Nanobody design against the molecular chaperone DnaJ

Target, bacterial DnaJ: MGKYEEITKARKVLGLKEVATLQDIKNRYRELLKEWHPDLSNDNKEIRREKTVEIISAYRALMDYCEQYRFSFSKEEVEKYISPEEMWAKRFGRDPIWGNYSDDEQDEGI

Starting nanobody, numbered sequentially rather than by an antibody scheme: QVQLVESGGGLVQPGRSLRLSCAASGYNIGYLDMAWYRQAPGKQRELVASITYRGSINYADSVKGRFTISRDNGKNTVYLQMNSLKPEDTAVYYCNVRNLDYWGQGTQVTVSS

Predicted starting complex, target first:
């Protein structure tokens, strides 16, 4: 299995879209372990063990990918984002952002 | 569908060596923490050696310097090289995914004079 197929399988196991934050990955992992870990139920222990192995493997594949990712710290890359002060200046006199991005779909991606 | 199969056990004289293998199917052991346990008759299972998915290794004091755990992710297999075997090493040896109570069938090692 190639690297793309491995990462794609892992992403789908956790129910993640093609872009996700580290926190998204961690949240999905915790949610799935809470649902499936065999120590949390005596029912269907073998199935739960198999699912838990799959979840752990998917999580670790994605985290290893993320840890090996080379972030650019160049001036051009770093300056692409808005500082907190710039964000406040642009939003002064407006309601704070309170909504989530469309991450509600994470719970459906199992 | 997920299986751990131990092999390599047998009857050997004290001071000799054996190499145990644990072949996994249905999942990639490269992302799992793996361990060898053993259980002598009438005793509880005890940890012998462990290896984390990133390669950190731990041994029980009774086997340090004599046993070596390793893995070959390409063969999806964990090994236990057992040197300088003693009669007290006699046990059924089990491969395990750490902290998940997920065991192979075991392989018998008997060390007798």
């Amino acid at each position: 299995m190639g690297k793309y197929e491995e990462i794609t399988k892992a992403r789908k196991v956790l129910g993640l879209k093609e872009v996700a934050t580290l926190q998204d990955i961690k949240n999905r992992y915790r949610e799935l372990l809470k649902e499936w870990h065999p120590d949390l139920s005596n029912d269907n222990k073998e199935i739960r063990r198999e699912k838990t192995v799959e979840i752990i493997s998917a999580y670790r594949a994605l985290m290893d990918y993320c840890e090996q990712y080379r972030f650019s710290f160049s001036k051009e890359e770093v300056e692409k984002y808005i500082s907190p002060e710039e964000m406040w200046a642009k939003r002064f006199g407006r309601d704070p952002i309170w909504g989530n991005y469309s991450d509600d779909e994470q719970d459906e991606g199992i | 569908q997920v299986q751990l199969v131990e092999s390599g056990g047998g009857l050997v004289q004290p001071g000799r060596s054996l190499r145990l293998s644990c072949a996994a199917s249905g999942y990639n052991i490269g992302y799992l923490d793996m361990a060898w346990y053993r259980q002598a008759p009438g005793k509880q299972r005890e940890l012998v050696a462990s290896i984390t998915y990133r390669g950190s290794i731990n041994y029980a004091d009774s086997v340090k310097g004599r046993f070596t755990i390793s893995r070959d992710n390409g063969k999806n297999t964990v090994y236990l090289q057992m040197n300088s075997l003693k009669p007290e090493d006699t046990a059924v040896y089990y491969c395990n995914v750490r902290n998940l109570d997920y065991w192979g069938q075991g392989t018998q090692v008997t060390v007798s004079s």

All structures and binding effects described here were computed, and none was measured.

Step 1 applied Tyr27Trp/Leu100Tyr/Asp101Trp to the starting design, the first parent. Nanobody Tyr27, in CDR1, had packed against target Val53. In CDR3, Leu100 had touched target Thr52 and Ile56, and Asp101 had held target Arg49 by a salt bridge and a backbone hydrogen bond. The variant ranked level with the parent and was not kept. Trp27 stayed on Val53, Tyr100 added Val53 to its contacts, and Trp101 only grazed Arg49. Gains and losses may have cancelled.

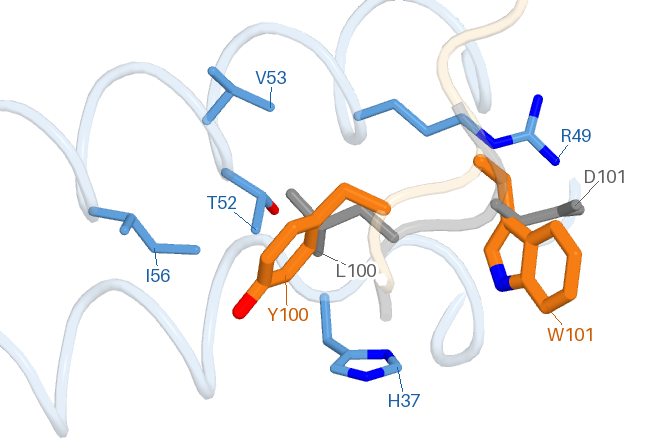
Leu100Tyr and Asp101Trp near target Arg49, Thr52, Val53 and Ile56, with old side chains in gray, new ones in orange and target residues in blue. Here and below, any dashes link polar atoms that lie close in one sampled model; the discussion ignores those that don't recur across predictions.

Step 2 tried Arg54Asn in CDR2, where the arginine had formed salt bridges with target Asp64 and Glu67. Predicted affinity was essentially unchanged, and the parent stayed. Asn54 found no lasting partner, while nanobody Tyr31 traded its packing on target Glu6 for packing on Asp64. That shift may have compensated for the lost salt bridges.

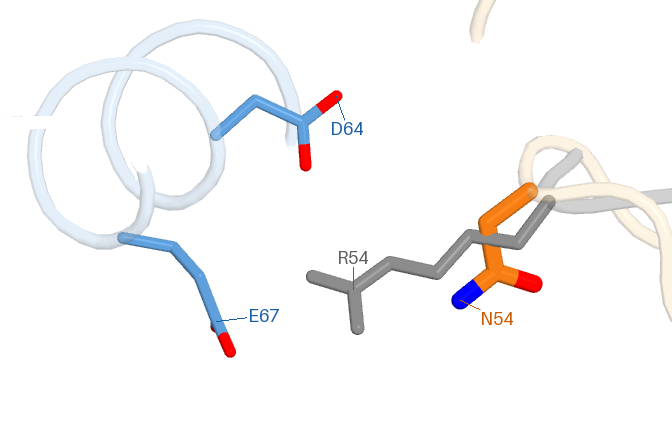
Arg54Asn with target Asp64 and Glu67.

Step 3 combined Tyr31His/Tyr53Gln/Arg54Asn. Tyr31, in CDR1, had packed against target Glu6, Ser57, Arg60 and Ala61, with a hydrogen bond to Glu6 and a backbone hydrogen bond to Arg60. Tyr53, in CDR2, had rested on Arg60, and Arg54 had paired with Asp64 and Glu67. This variant ranked far worse and could not be placed reliably on the target. Since Arg54Asn alone had been tolerated, losing one or both tyrosines was the likelier cause.

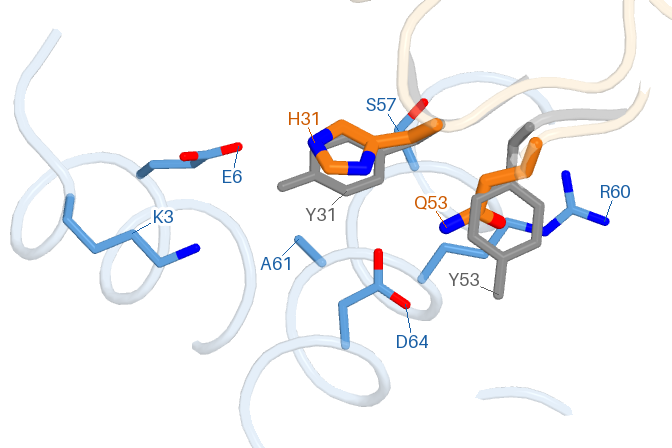
Tyr31His and Tyr53Gln laid over the parent's pose, near target Glu6, Ser57, Arg60 and Ala61.

Step 4 made Tyr31Trp alone, enlarging the ring that lay against target Glu6, Ser57, Arg60 and Ala61. Predicted affinity rose, and the variant became the parent. Trp31 kept the hydrogen bonds to Glu6 and Arg60 and packed on Ser57, Arg60, Ala61 and now Asp64, though no longer on Glu6. Nanobody Arg54 lost its salt bridge to Asp64. The broader indole probably covered this stretch of helix better while still offering a hydrogen bond donor.

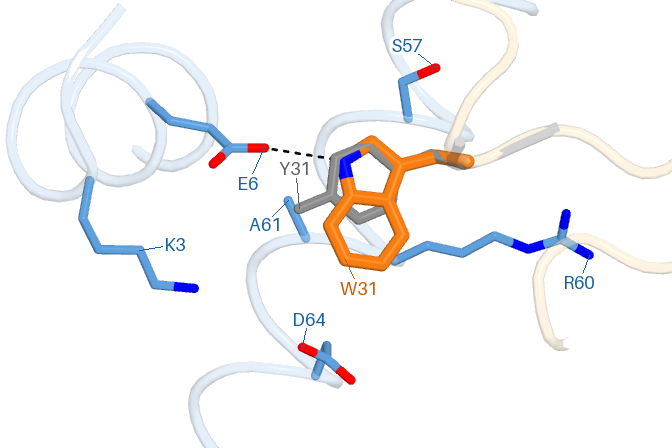
Tyr31Trp among target Glu6, Ser57, Arg60, Ala61 and Asp64.

Step 5 introduced Asp33Asn in CDR1, removing the charge from a side chain that had formed a salt bridge with target Arg60. The design ranked worse and was dropped. Asn33 scarcely reached Arg60, although nanobody Tyr102 picked up packing on target Val53. As asparagine is nearly the same shape as aspartate, the missing charge was the likely cause.

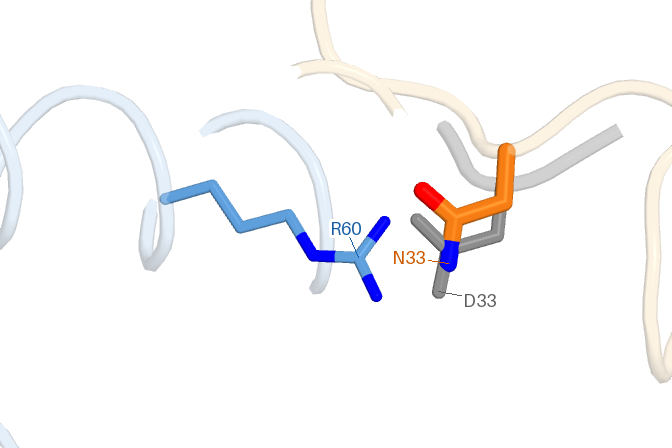
Asp33Asn beside target Arg60.

Step 6 returned to Arg54Asn, now on the Trp31 parent, in which Arg54 paired only with target Glu67. Predicted affinity fell, so the arginine stayed. Asn54 again had no steady contact, and nanobody Tyr102 gained packing on target Val53. The contrast with step 2 may lie in position 31: Tyr31 had gained a contact with Asp64 when the arginine went, whereas Trp31 already had it and perhaps could offer nothing more.

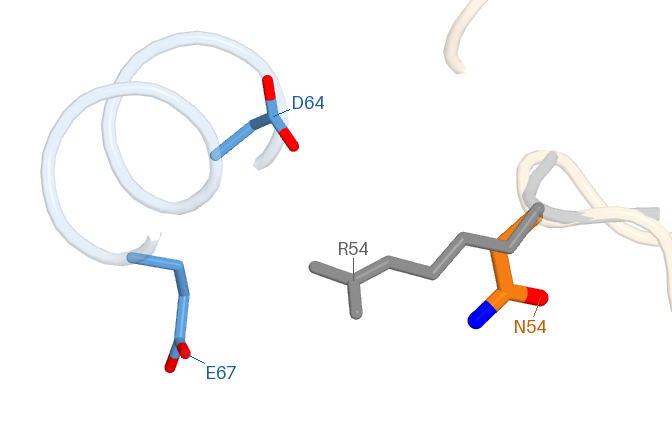
Arg54Asn with target Asp64 and Glu67.

In step 7, Leu32Asp replaced a CDR1 leucine that had packed against target Val53. The variant ranked far below the parent, with no dependable pose from which to read contacts. A carboxylate against a nonpolar patch would have to shed water without gaining a partner, which plausibly explained the loss.

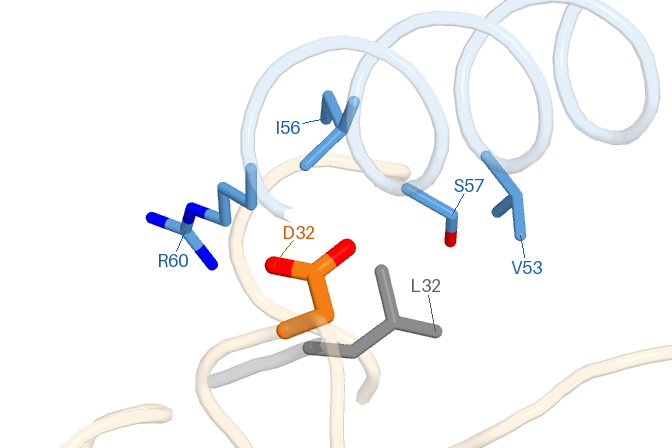
Leu32Asp laid over the parent's pose, near target Val53, Ile56, Ser57 and Arg60.

Step 8, Asp33Arg, reversed the charge of the nanobody residue that paired with target Arg60. Predicted affinity fell steeply, and the model could not settle on a binding mode. The substitution probably turned attraction into repulsion, while also putting a much longer side chain next to Arg60.

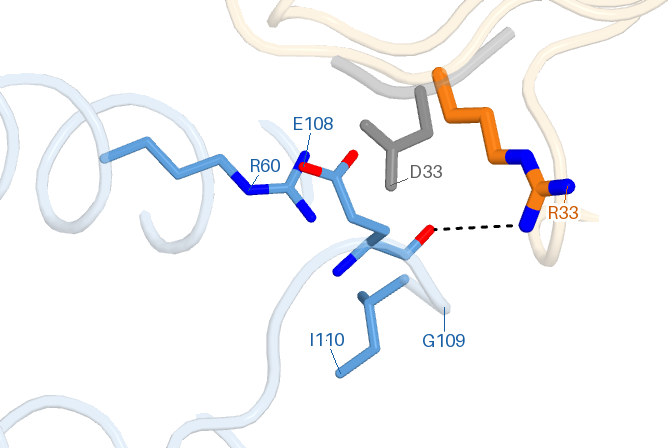
Asp33Arg with target Arg60, Glu108, Gly109 and Ile110.

Step 9 tested Asp33Thr, putting a small, neutral, polar residue in place of the same partner of target Arg60. It ranked worse, and Asp33 was retained. Like asparagine, threonine made only marginal contact with Arg60. The series at position 33 suggested that this arginine needed a negative charge nearby, with neutral residues costly and a positive one much more so.

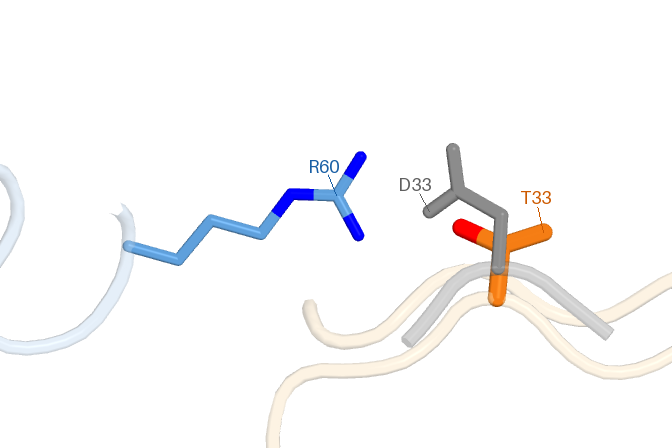
Asp33Thr beside target Arg60.

Step 10 made Asp101Gln in CDR3, where the aspartate had engaged target Arg49 through a salt bridge and a backbone hydrogen bond. The variant ranked better and took over as parent. Gln101 hardly touched Arg49, so the contacts did not explain the gain. The salt bridge to Arg49 seemed dispensable, unlike the one to Arg60.

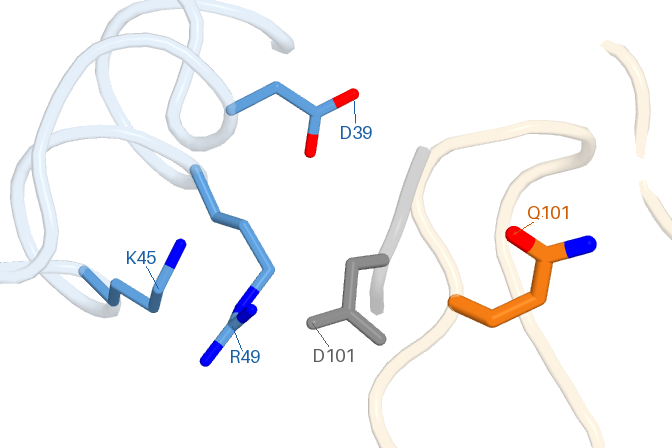
Asp101Gln near target Asp39, Lys45 and Arg49.

Step 11, Tyr27Val, shrank the CDR1 side chain that lay on target Val53. Predicted affinity went down, and the tyrosine was kept. Val27 still touched Val53, and nanobody Tyr102 gained a hydrogen bond to the backbone of target Glu50. However, nanobody Leu32 lost its packing on target Ile56, and Leu100 lost target His37 and Pro38. The large ring may have helped seat the nanobody so that these other residues reached their partners.

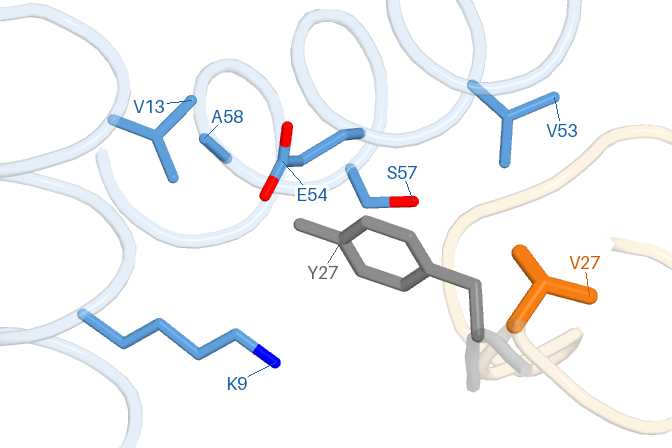
Tyr27Val near target Val53, Glu54 and Ser57.

Step 12 introduced Tyr53Thr in CDR2, where the ring had packed against target Arg60. The design ranked far worse and yielded no trustworthy pose. An aromatic face can lie along an arginine side chain and interact with its charge, which a short threonine cannot do. Losing that interaction would also fit step 3, where glutamine occupied this position.

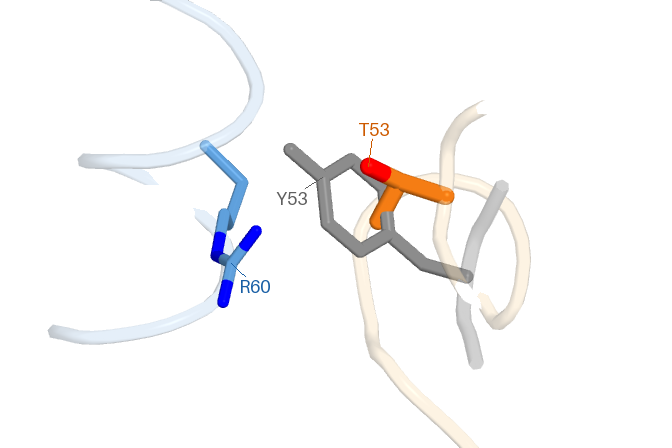
Tyr53Thr beside target Arg60.

Step 13 combined Asp33Asn/Arg98Glu/Gln101Asp. Asp33 had formed the salt bridge with target Arg60, Arg98 in CDR3 had made no steady contact with the target, and Gln101 had only brushed target Arg49. Predicted affinity rose, and all three substitutions passed into the new parent. Glu98 formed a salt bridge with Arg60 and packed on target Ile56. Asn33 and Asp101 barely reached Arg60 and Arg49, respectively, and nanobody Leu100 lost target Thr52. A plausible reading was that CDR3 now supplied the acid for Arg60, making Asp33 expendable, and that removing Arg98 eased repulsion. This step alone could not apportion the credit.

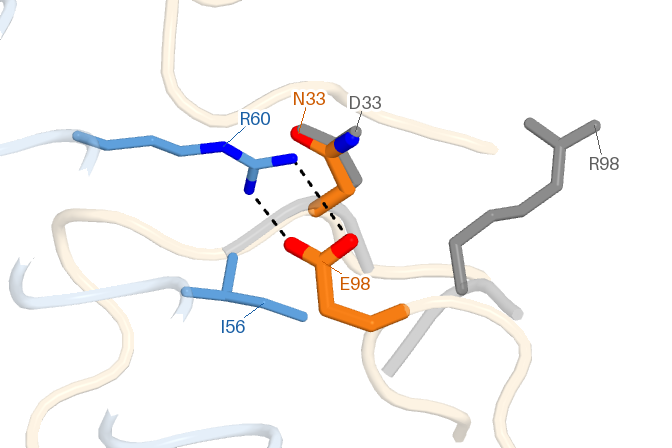
Arg98Glu and Asp33Asn with target Ile56 and Arg60.

Step 14 tried Tyr102Trp at the end of CDR3, where the tyrosine had packed against target Arg49. The variant ranked above the parent and replaced it. Trp102 remained on Arg49, and nanobody Leu100 regained its contact with target Thr52. The larger ring probably gave the arginine more surface to lie against and may have settled the loop.

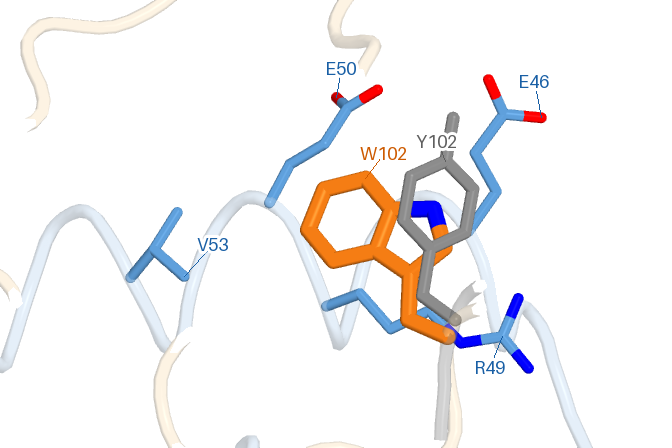
Tyr102Trp among target Glu46, Arg49, Glu50 and Val53.

Step 15, Tyr27Arg, put a flexible, charged side chain where the ring had packed on target Val53. Predicted affinity dropped sharply, and the variant was discarded. Arg27 still touched Val53, but nanobody Val97 lost its own contact with that residue, and framework Val2 came away from target Glu50. As with valine, the lost contacts were elsewhere, again suggesting that the ring at 27 supported the surrounding packing.

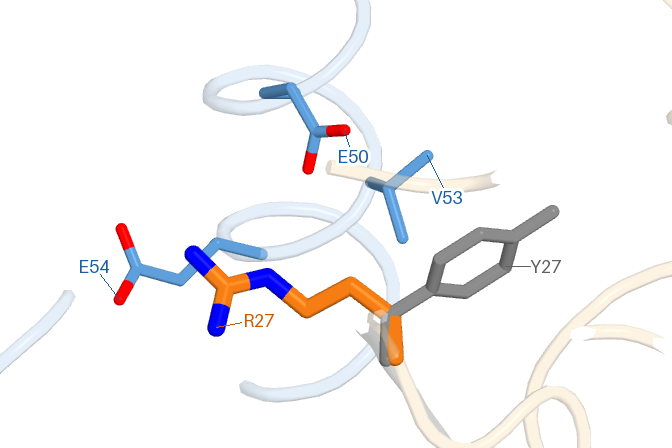
Tyr27Arg near target Glu50, Val53 and Glu54.

Step 16 made Glu98Ala, truncating the CDR3 residue that packed on target Ile56 and paired with Arg60. The result ranked far worse, so the glutamate stayed. Ala98 had no lasting contact, and nanobody Val97 lost target Val53. With asparagine at position 33, Arg60 was presumably left without an acidic partner. This single substitution supported a central role for Glu98 in the combination from step 13.

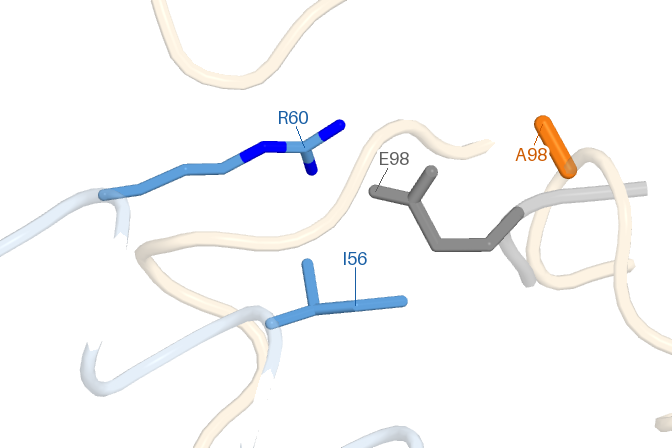
Glu98Ala with target Ile56 and Arg60.

Step 17 tested Leu32Tyr, replacing the CDR1 leucine that by then packed on both target Val53 and Ile56. Predicted affinity fell a long way, and no reliable pose emerged. Tyrosine was probably too large and rigid for the space. Together with the aspartate result, this suggested that the site needed both the size and the nonpolar character of leucine.

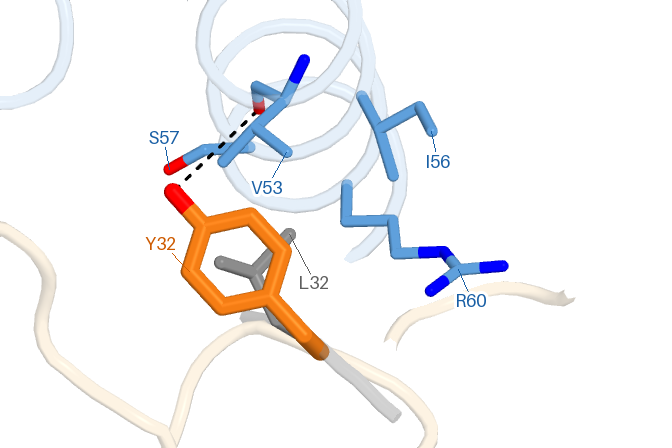
Leu32Tyr near target Val53, Ile56, Ser57 and Arg60.

The best design overall came from step 14 and carried Tyr31Trp/Asp33Asn/Arg98Glu/Tyr102Trp relative to the start, position 101 having returned to aspartate. It ranked far better than the starting nanobody, and its interface was predicted with confidence.

Final nanobody: QVQLVESGGGLVQPGRSLRLSCAASGYNIGWLNMAWYRQAPGKQRELVASITYRGSINYADSVKGRFTISRDNGKNTVYLQMNSLKPEDTAVYYCNVENLDWWGQGTQVTVSS

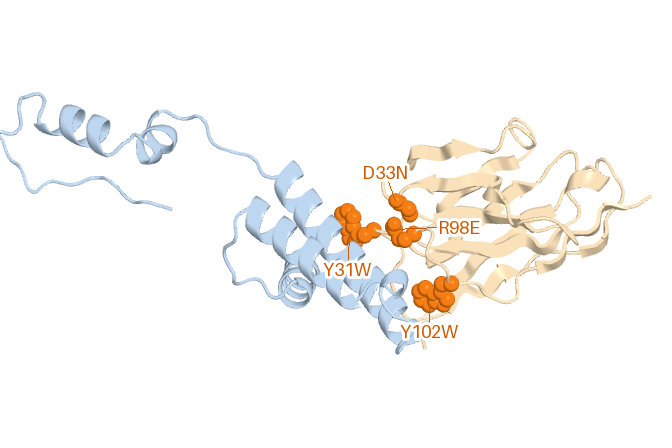
The final complex, with the target in pale blue, the nanobody in pale orange and the side chains that differ from the start as orange spheres.

Overall, the predictions favored a binder that surrounded target Arg60 with aromatic rings and an acid. Nanobody Trp31 covered the helix from Ser57 to Asp64 and hydrogen bonded to target Glu6, Tyr53 lay against Arg60, and Glu98 supplied the negative charge. Aspartate at 33 had filled that role earlier, and a neutral residue there was accepted only in the combination that brought in Glu98.

The nonpolar patch at target Val53 and Ile56 favored an aromatic ring at nanobody position 27 and leucine at 32, supported by Val97, with Leu100 alongside on target His37, Pro38 and Thr52. Toward the edges, tryptophan at 102 was preferred against target Arg49, and Arg54 was worth keeping for target Glu67 once Trp31 was present. Position 101 did not need a salt bridge, and in the final model it held Arg49 only through a backbone hydrogen bond.

The predictions argued against leaving target Arg60 without an acidic partner, placing a positive charge at nanobody position 33, replacing the rings at 27 or 53 with small or non-aromatic side chains, and putting either a charge or a bulky ring at 32.